Changing a minibinder against a bacterial ester cyclase

The target is a bacterial ester cyclase: MSVEEKNKKAVYRLNEAVNKGNFSIFPDMFAPNYVYHTNPEIKGVEGFQSLQTMMRNAFPDYHEKIEYIFAEGDMVAQFYLLTGTFKGALAGTSPTGKHLSFPVVVLSRFENGKQVEAWNYSDSLTMTQQLGIGSQG

The starting binder is: MFDFFKKKSKKSKKLLKKLDKLLDKFEKIADDAKKGGKNEEDVEKVYQELEDLYNEFEANSDDNYSEAFALIAFALFFLRPLIPED

Computed backbone of the complex, before any changes:
């Protein structure tokens, strides 16, 4: 199995764990010095888990559906549709009950079968508008 | 608004208090933008203060700030479209 296929399988395994809210495998998926480039950076498996916990509190039905996935060398790019219903507080903003459905691109770099860094590209204005947070629709 | 932070750490109440105040300002900015009026809060200043607070948490090598980092990252993510481009 190519390194690309191994890394894509790791991304699918992480996706399944995230969608089930099962964080027990996260320490096996990330390098100790993992960085998520969310600006400011989120560091380590603890940082990734804190983001997922925050999102699942706000969206109990949180779900990421991979639409496209590509790998070349040590890089995996995935395009997924993020969905959920805004039912819990998020960063101090009260839930609106509105439905979230928007595309996200994540680029992940792997070393020795573990993610060492990733980038997230998504449109914050679209997300803000869908959630009814501080925007004119 | 920060109930889960208050449950997790008493050592860092001062930094968490700063975060709580900035997230209150963030919420007001979000409300003002929703109404379509000018923000009374200085959006660029709140953005910079959140970045500075991130650095204060990071420089304090105590390790239970992952939730604070997540909240700051999220607030900055939502504030970016409100920062004037020109």
């Amino acid at each position: 199995m190519s390194v690309e296929e191994k890394n894509k399988k790791a991304v699918y395994r992480l996706n399944e764990a995230v969608n089930k809210g099962n964080f027990s495998i996260f320490p096996d998926m990330f390098a100790p010095n993992y960085v998520y480039h969310t600006n400011p950076e989120i560091k380590g498996v603890e940082g990734f888990q804190s983001l997922q916990t925050m999102m699942r509190n706000a969206f109990p039905d949180y779900h990421e559906k991979i639409e496209y996935i590509f790998a070349e060398g040590d890089m995996v790019a995935q395009f997924y549709l993020l969905t959920g219903t805004f039912k819990g507080a998020l960063a101090g903003t009260s839930p609106t009950g509105k439905h979230l459905s928007f595309p996200v691109v994540v680029l992940s770099r792997f070393e020795n079968g573990k993610q060492v860094e990733a980038w997230n590209y998504s449109d914050s204005l679209t997300m803000t508008q869908q959630l009814g947070i501080g925007s004119q629709g | 608004m920060f109930d889960f932070f208050k449950k997790k750490s008493k050592k860092s109440k001062k930094l968490l208090k700063k975060l709580d105040k900035l997230l209150d300002k963030f919420e007001k900015i979000a409300d003002d933008a929703k109404k379509g009026g000018k923000n009374e809060e200085d959006v660029e200043k709140v953005y910079q203060e959140l970045e500075d607070l991130y650095n204060e948490f990071e420089a304090n090598s105590d390790d239970n700030y992952s939730e604070a980092f997540a909240l700051i990252a999220f607030a900055l993510f939502f504030l970016r479209p409100l920062i004037p481009e020109d």

All structures and changes in binding described here are a model's predictions, not experimental observations.

What happens when the binder's third helix receives E67Y+F77L? The pair is predicted to impair binding severely. Originally E67 grazes the target's S50, while F77 rests against its S124 and M127. The variant has no reliable placement, so either change could be responsible, and the starting design remains the incumbent.

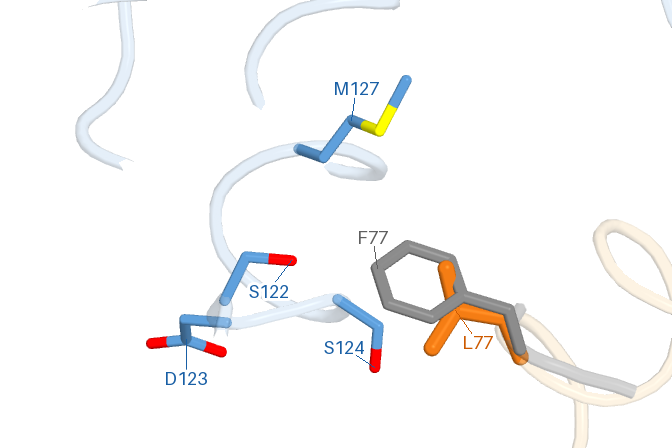
F77L overlaid on the earlier pose near target S122, D123, S124 and M127, with the old side chain gray, the new one orange and target residues blue. Each close-up shows one of several predicted models, with close polar atoms joined by dashes; the text goes by what most predictions agree on, which may be fewer bonds.

How does K34Y+I72R+F77L fare? It is far less likely to bind, by the model, and is dropped. K34, in the first helix, had a backbone hydrogen bond to target Q136, and I72 brushed target P40. Again no trustworthy pose emerges. Both rounds share F77L, which suggests, without proving, that the aromatic ring matters.

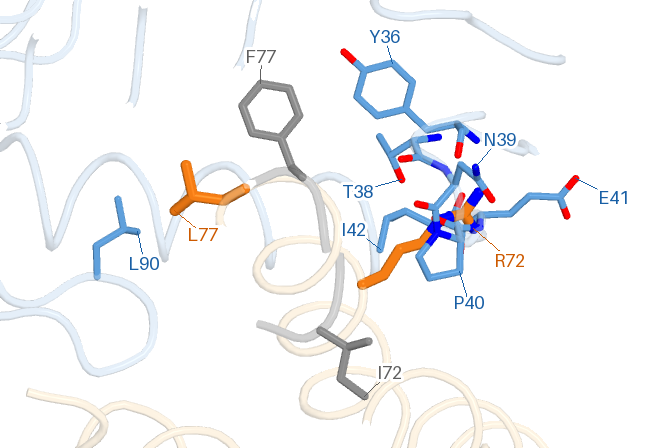
F77L and I72R overlaid on the earlier pose near target T38, N39, P40, I42 and L90.

What about K34I alone? This change is predicted to improve binding and gives a new incumbent. The bond to Q136 goes, and isoleucine settles against target F86, T93 and I133, a largely nonpolar patch that plausibly suits it better than charged lysine. Next door, binder A33 gains a backbone hydrogen bond with target G134.

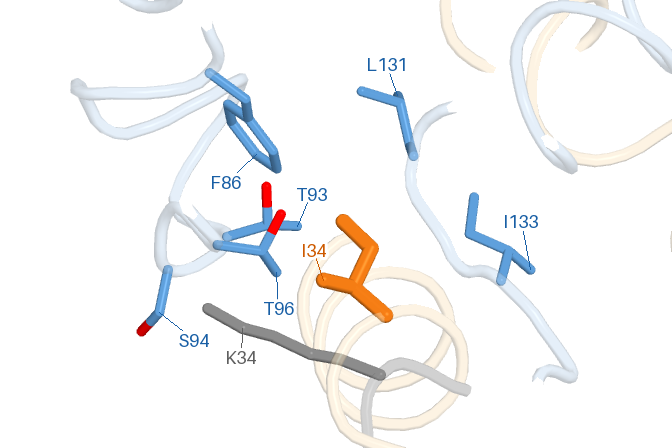
K34I near target F86, T93, T96 and I133, with the old binder overlaid on the new pose.

Where does D31T+A33S+S66H lead? The combination is computed to be unfavorable and is set aside. Residue 31 loses its faint touch on target T93 and S94, and residue 33 trades the G134 bond for contact with I133. Histidine 66 lies against target E46 and G47, where serine bonded to the backbone of K43, G44 and G47. The lost hydrogen bonds may together explain the result.

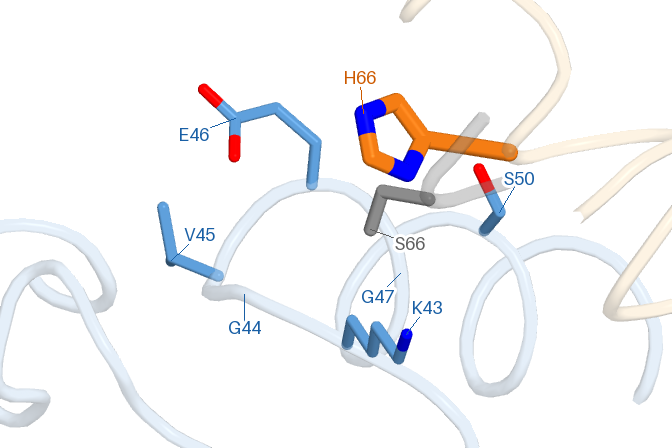
S66H beside target K43, G44, E46 and G47.

And F69I, in the third helix? The model predicts that it impairs binding, so F69 stays. Phenylalanine leans on target K43, whereas isoleucine only skims E41 and I42, and binder S66 loses its bond to K43. The shorter, branched side chain probably cannot cover the lysine as the ring does.

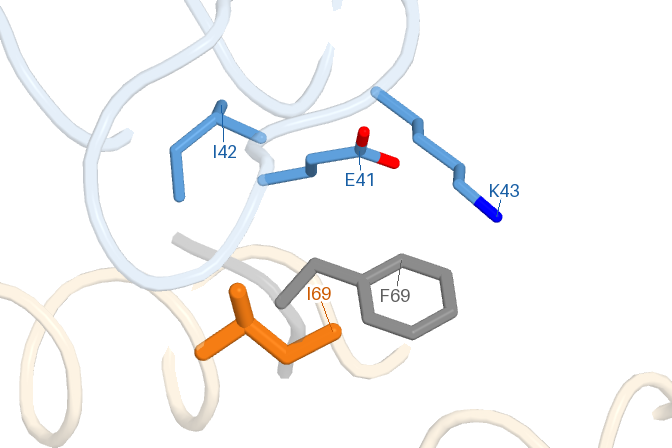
F69I beside target E41, I42 and K43.

What comes of E27M+E67L+R80S? This set is computed to be strongly unfavorable and is discarded. In the incumbent, E27 meets target A91 and G92, E67 meets E46, and R80 hydrogen bonds to the backbone of N39. Three charged residues go at once, and with no dependable pose their effects cannot be separated.

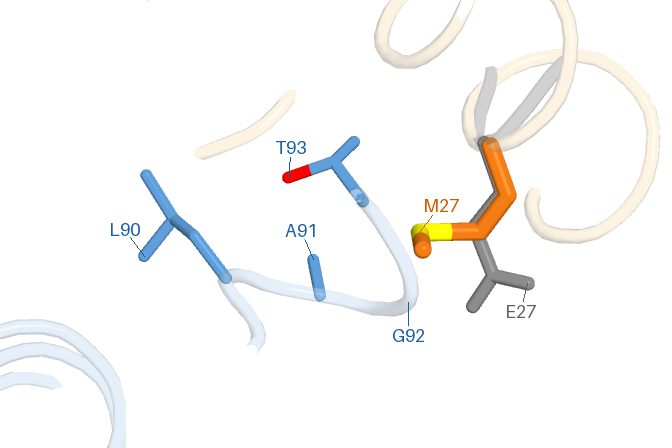
E27M overlaid on the earlier pose near target L90, A91, G92 and T93.

How do K35I+F78M compare with the incumbent? The variant is less likely to bind, by the model, and is not kept. Residue 35 loses a glancing contact with target S94, while methionine 78 retains I133 and adds T128. The first helix gives up its contacts with target F86 and G134, which may outweigh the additions, though neither change is tested alone.

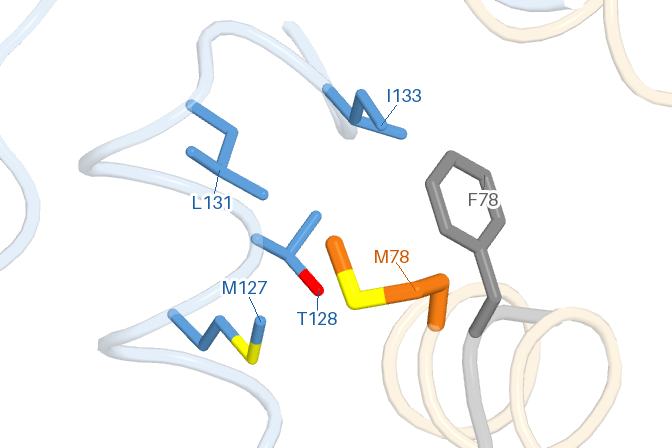
F78M beside target M127, T128, L131 and I133.

What does A70P+F77A do? A large impairment of binding is predicted, and the incumbent stands. A70 had fitted against target I42 and G47, and F77 against S124 and M127. The new complex cannot be placed with confidence. Proline tends to disrupt a helix and alanine removes the ring, so either is a plausible cause.

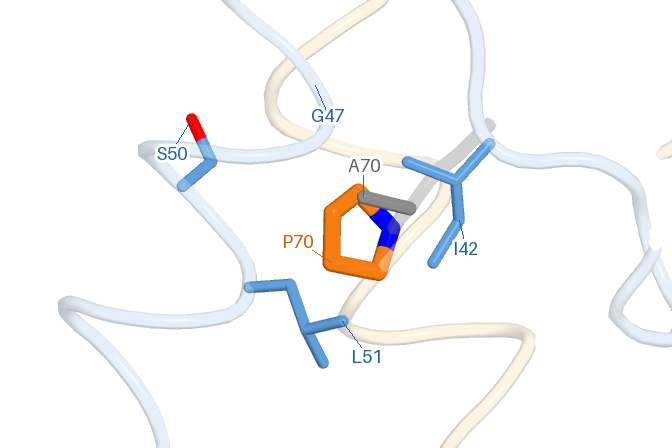
A70P beside target I42, G47, S50 and L51.

Now, what of L23I+P81G? The pair is computed to be favorable, and both changes enter the incumbent. Residue 23 has no lasting target contact in either form. P81 pressed on target S124, L125 and T128, whereas glycine makes backbone hydrogen bonds to S124 and T128, and binder F77 also gains one to S124. Removing proline frees an amide and may allow a closer approach, though L23I could contribute indirectly.

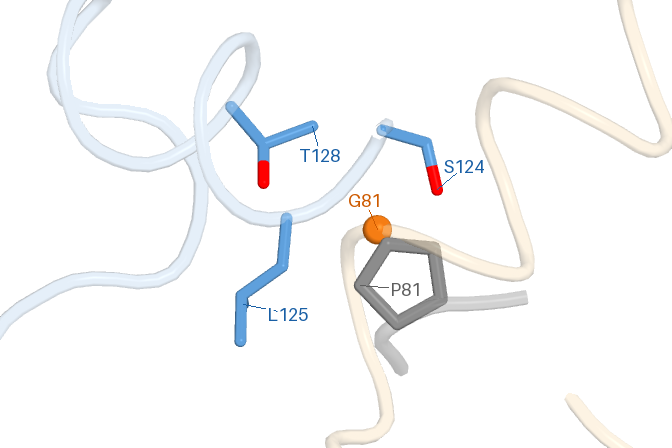
P81G beside target S124, L125 and T128.

What follows from Y54W+R80Y? Binding is predicted to be greatly impaired, and neither change is retained. Y54, in the second helix, had covered target P40 and hydrogen bonded to the backbone of E41, while R80 bonded to N39. Tryptophan lacks tyrosine's hydroxyl, but without a credible pose that explanation stays tentative.

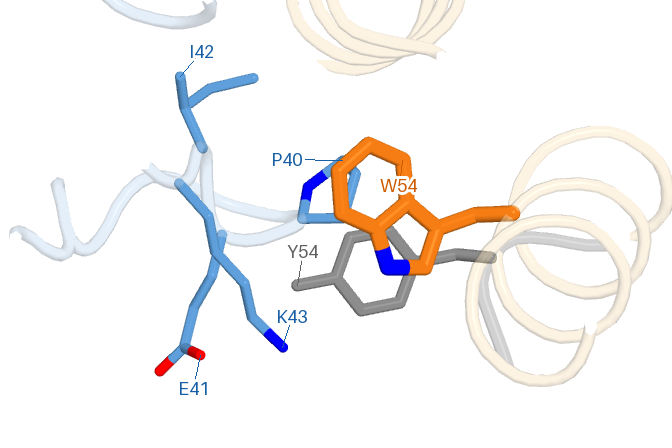
Y54W beside target P40, E41, I42 and K43.

Where does E27L+L82F leave us? By the model, this variant is much less likely to bind, so the incumbent holds. E27 lay against target A91 and G92, and L82 lightly touched T128 and I133. No reliable structure results, and these earlier contacts do not explain so large an effect.

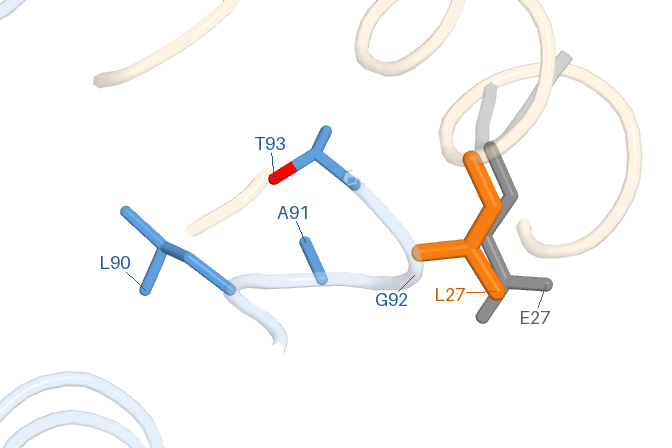
E27L overlaid on the earlier pose near target L90, A91, G92 and T93.

What if the only change is Y54A? It is computed to be highly unfavorable, and tyrosine stays. Alanine still touches target P40, but the hydrogen bond to E41 disappears, as do more distant bonds to target K43 and G134. Here the effect belongs to one position: tyrosine's reach and hydroxyl appear to hold the binder in register.

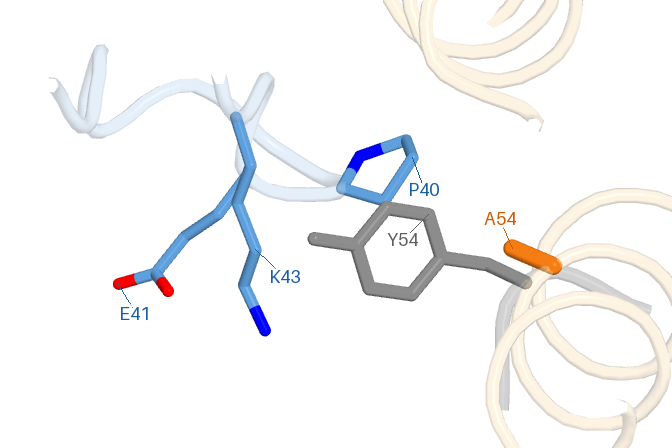
Y54A beside target P40, E41 and K43.

How about F74L+F78I+R80E, all in the third helix? Together they are predicted to improve binding, and they become part of the incumbent. Leucine 74 keeps phenylalanine's partners, target L51, M54, L90 and A91. Residue 78 shifts from T93 and I133 to L90, and residue 80 gives up its N39 bond, only brushing N39 and S124. Binder D31 gains hydrogen bonds to target S94. Smaller hydrophobic side chains may seat the helices better, but no single change can take the credit.

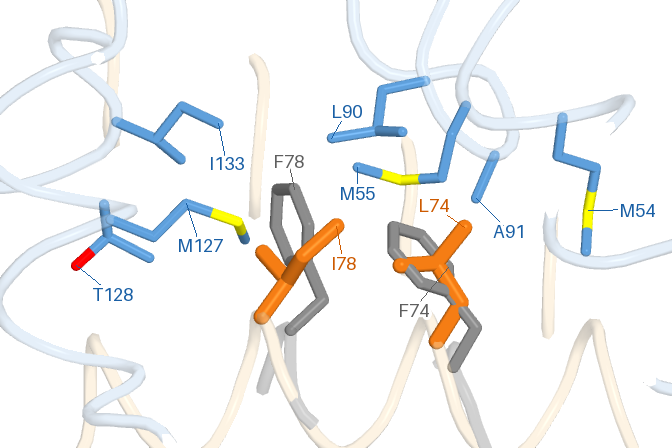
F74L and F78I near target M54, M55, L90, A91 and I133.

What does A73N bring? It is computed to be about neutral and is not adopted. Asparagine keeps alanine's contacts with target P40 and I42 and adds hydrogen bonds to T38 and the P40 backbone. However, binder D31, Y54 and S66 lose bonds to the target's backbone, so gains and losses may cancel.

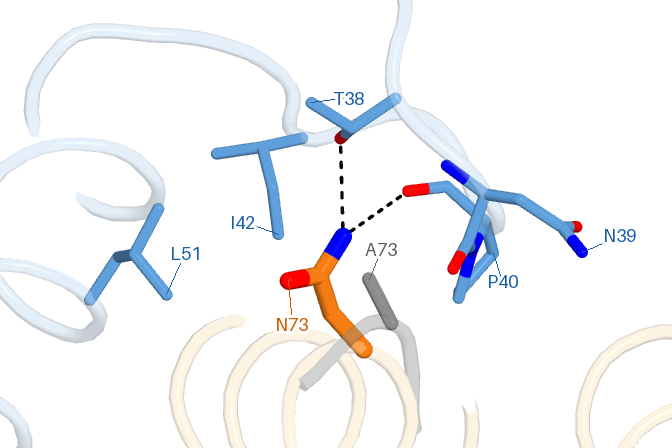
A73N beside target T38, N39, P40 and I42.

And A30T+Y54V+E80L? The model predicts severely impaired binding, and the set is dropped. A30 had nestled against target T93, Y54 engaged P40 and E41, and E80 was marginal. No convincing pose is found. Given Y54A, losing the tyrosine may be enough, although the other changes could contribute.

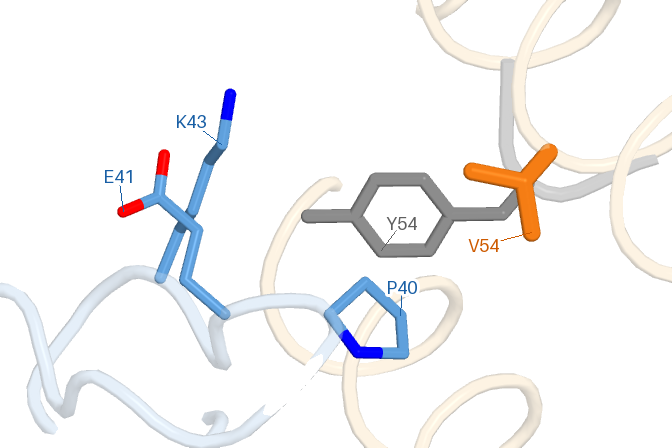
Y54V overlaid on the earlier pose near target P40, E41 and K43.

What is the effect of F5N+E27K? Predicted binding is essentially unchanged, and the incumbent remains. Residue 5, in a loop, makes no persistent target contact either way, and lysine 27 meets target G92 just as glutamate did. A negative charge therefore seems unnecessary there.

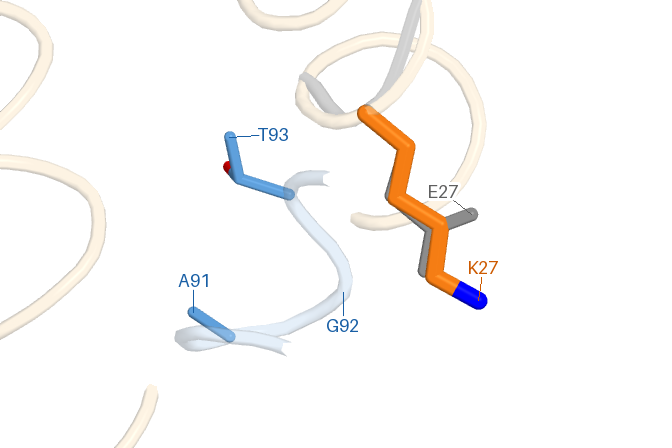
E27K beside target A91, G92 and T93.

The best design is thus the one carrying L23I+K34I+F74L+F78I+R80E+P81G. It has a confidently modelled interface and is predicted to bind far better than the start.

Its sequence is: MFDFFKKKSKKSKKLLKKLDKLIDKFEKIADDAIKGGKNEEDVEKVYQELEDLYNEFEANSDDNYSEAFALIALALFILEGLIPED

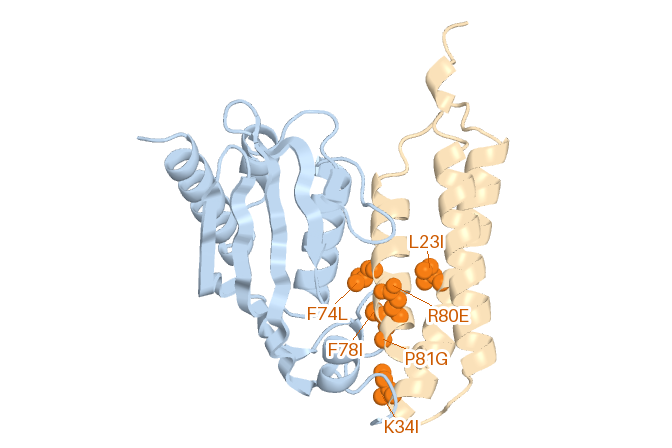
The final complex, with the target pale blue, the binder pale orange and side chains that differ from the start as orange spheres.

So what does this target want from a binder? The predictions most clearly favor tyrosine at binder position 54, against target P40 and E41, isoleucine at 34, against the patch around target I133, and phenylalanine at 69, over target K43. They also favor a hydrophobic third-helix face, with L74 and I78 toward target L90 and F77 toward F102 and M127, plus glycine at 81, whose backbone bonds to S124 and T128. The support for these last four comes only from combined changes. Binder D31, A33 and S66 supply hydrogen bonds around the edge.

The predictions argue against replacing Y54 or F69 and, less directly, against shrinking F77 or putting proline at 70. They give no reason to add hydrogen bonds at the expense of existing ones, or to assume that a more hydrophobic residue at the rim will help.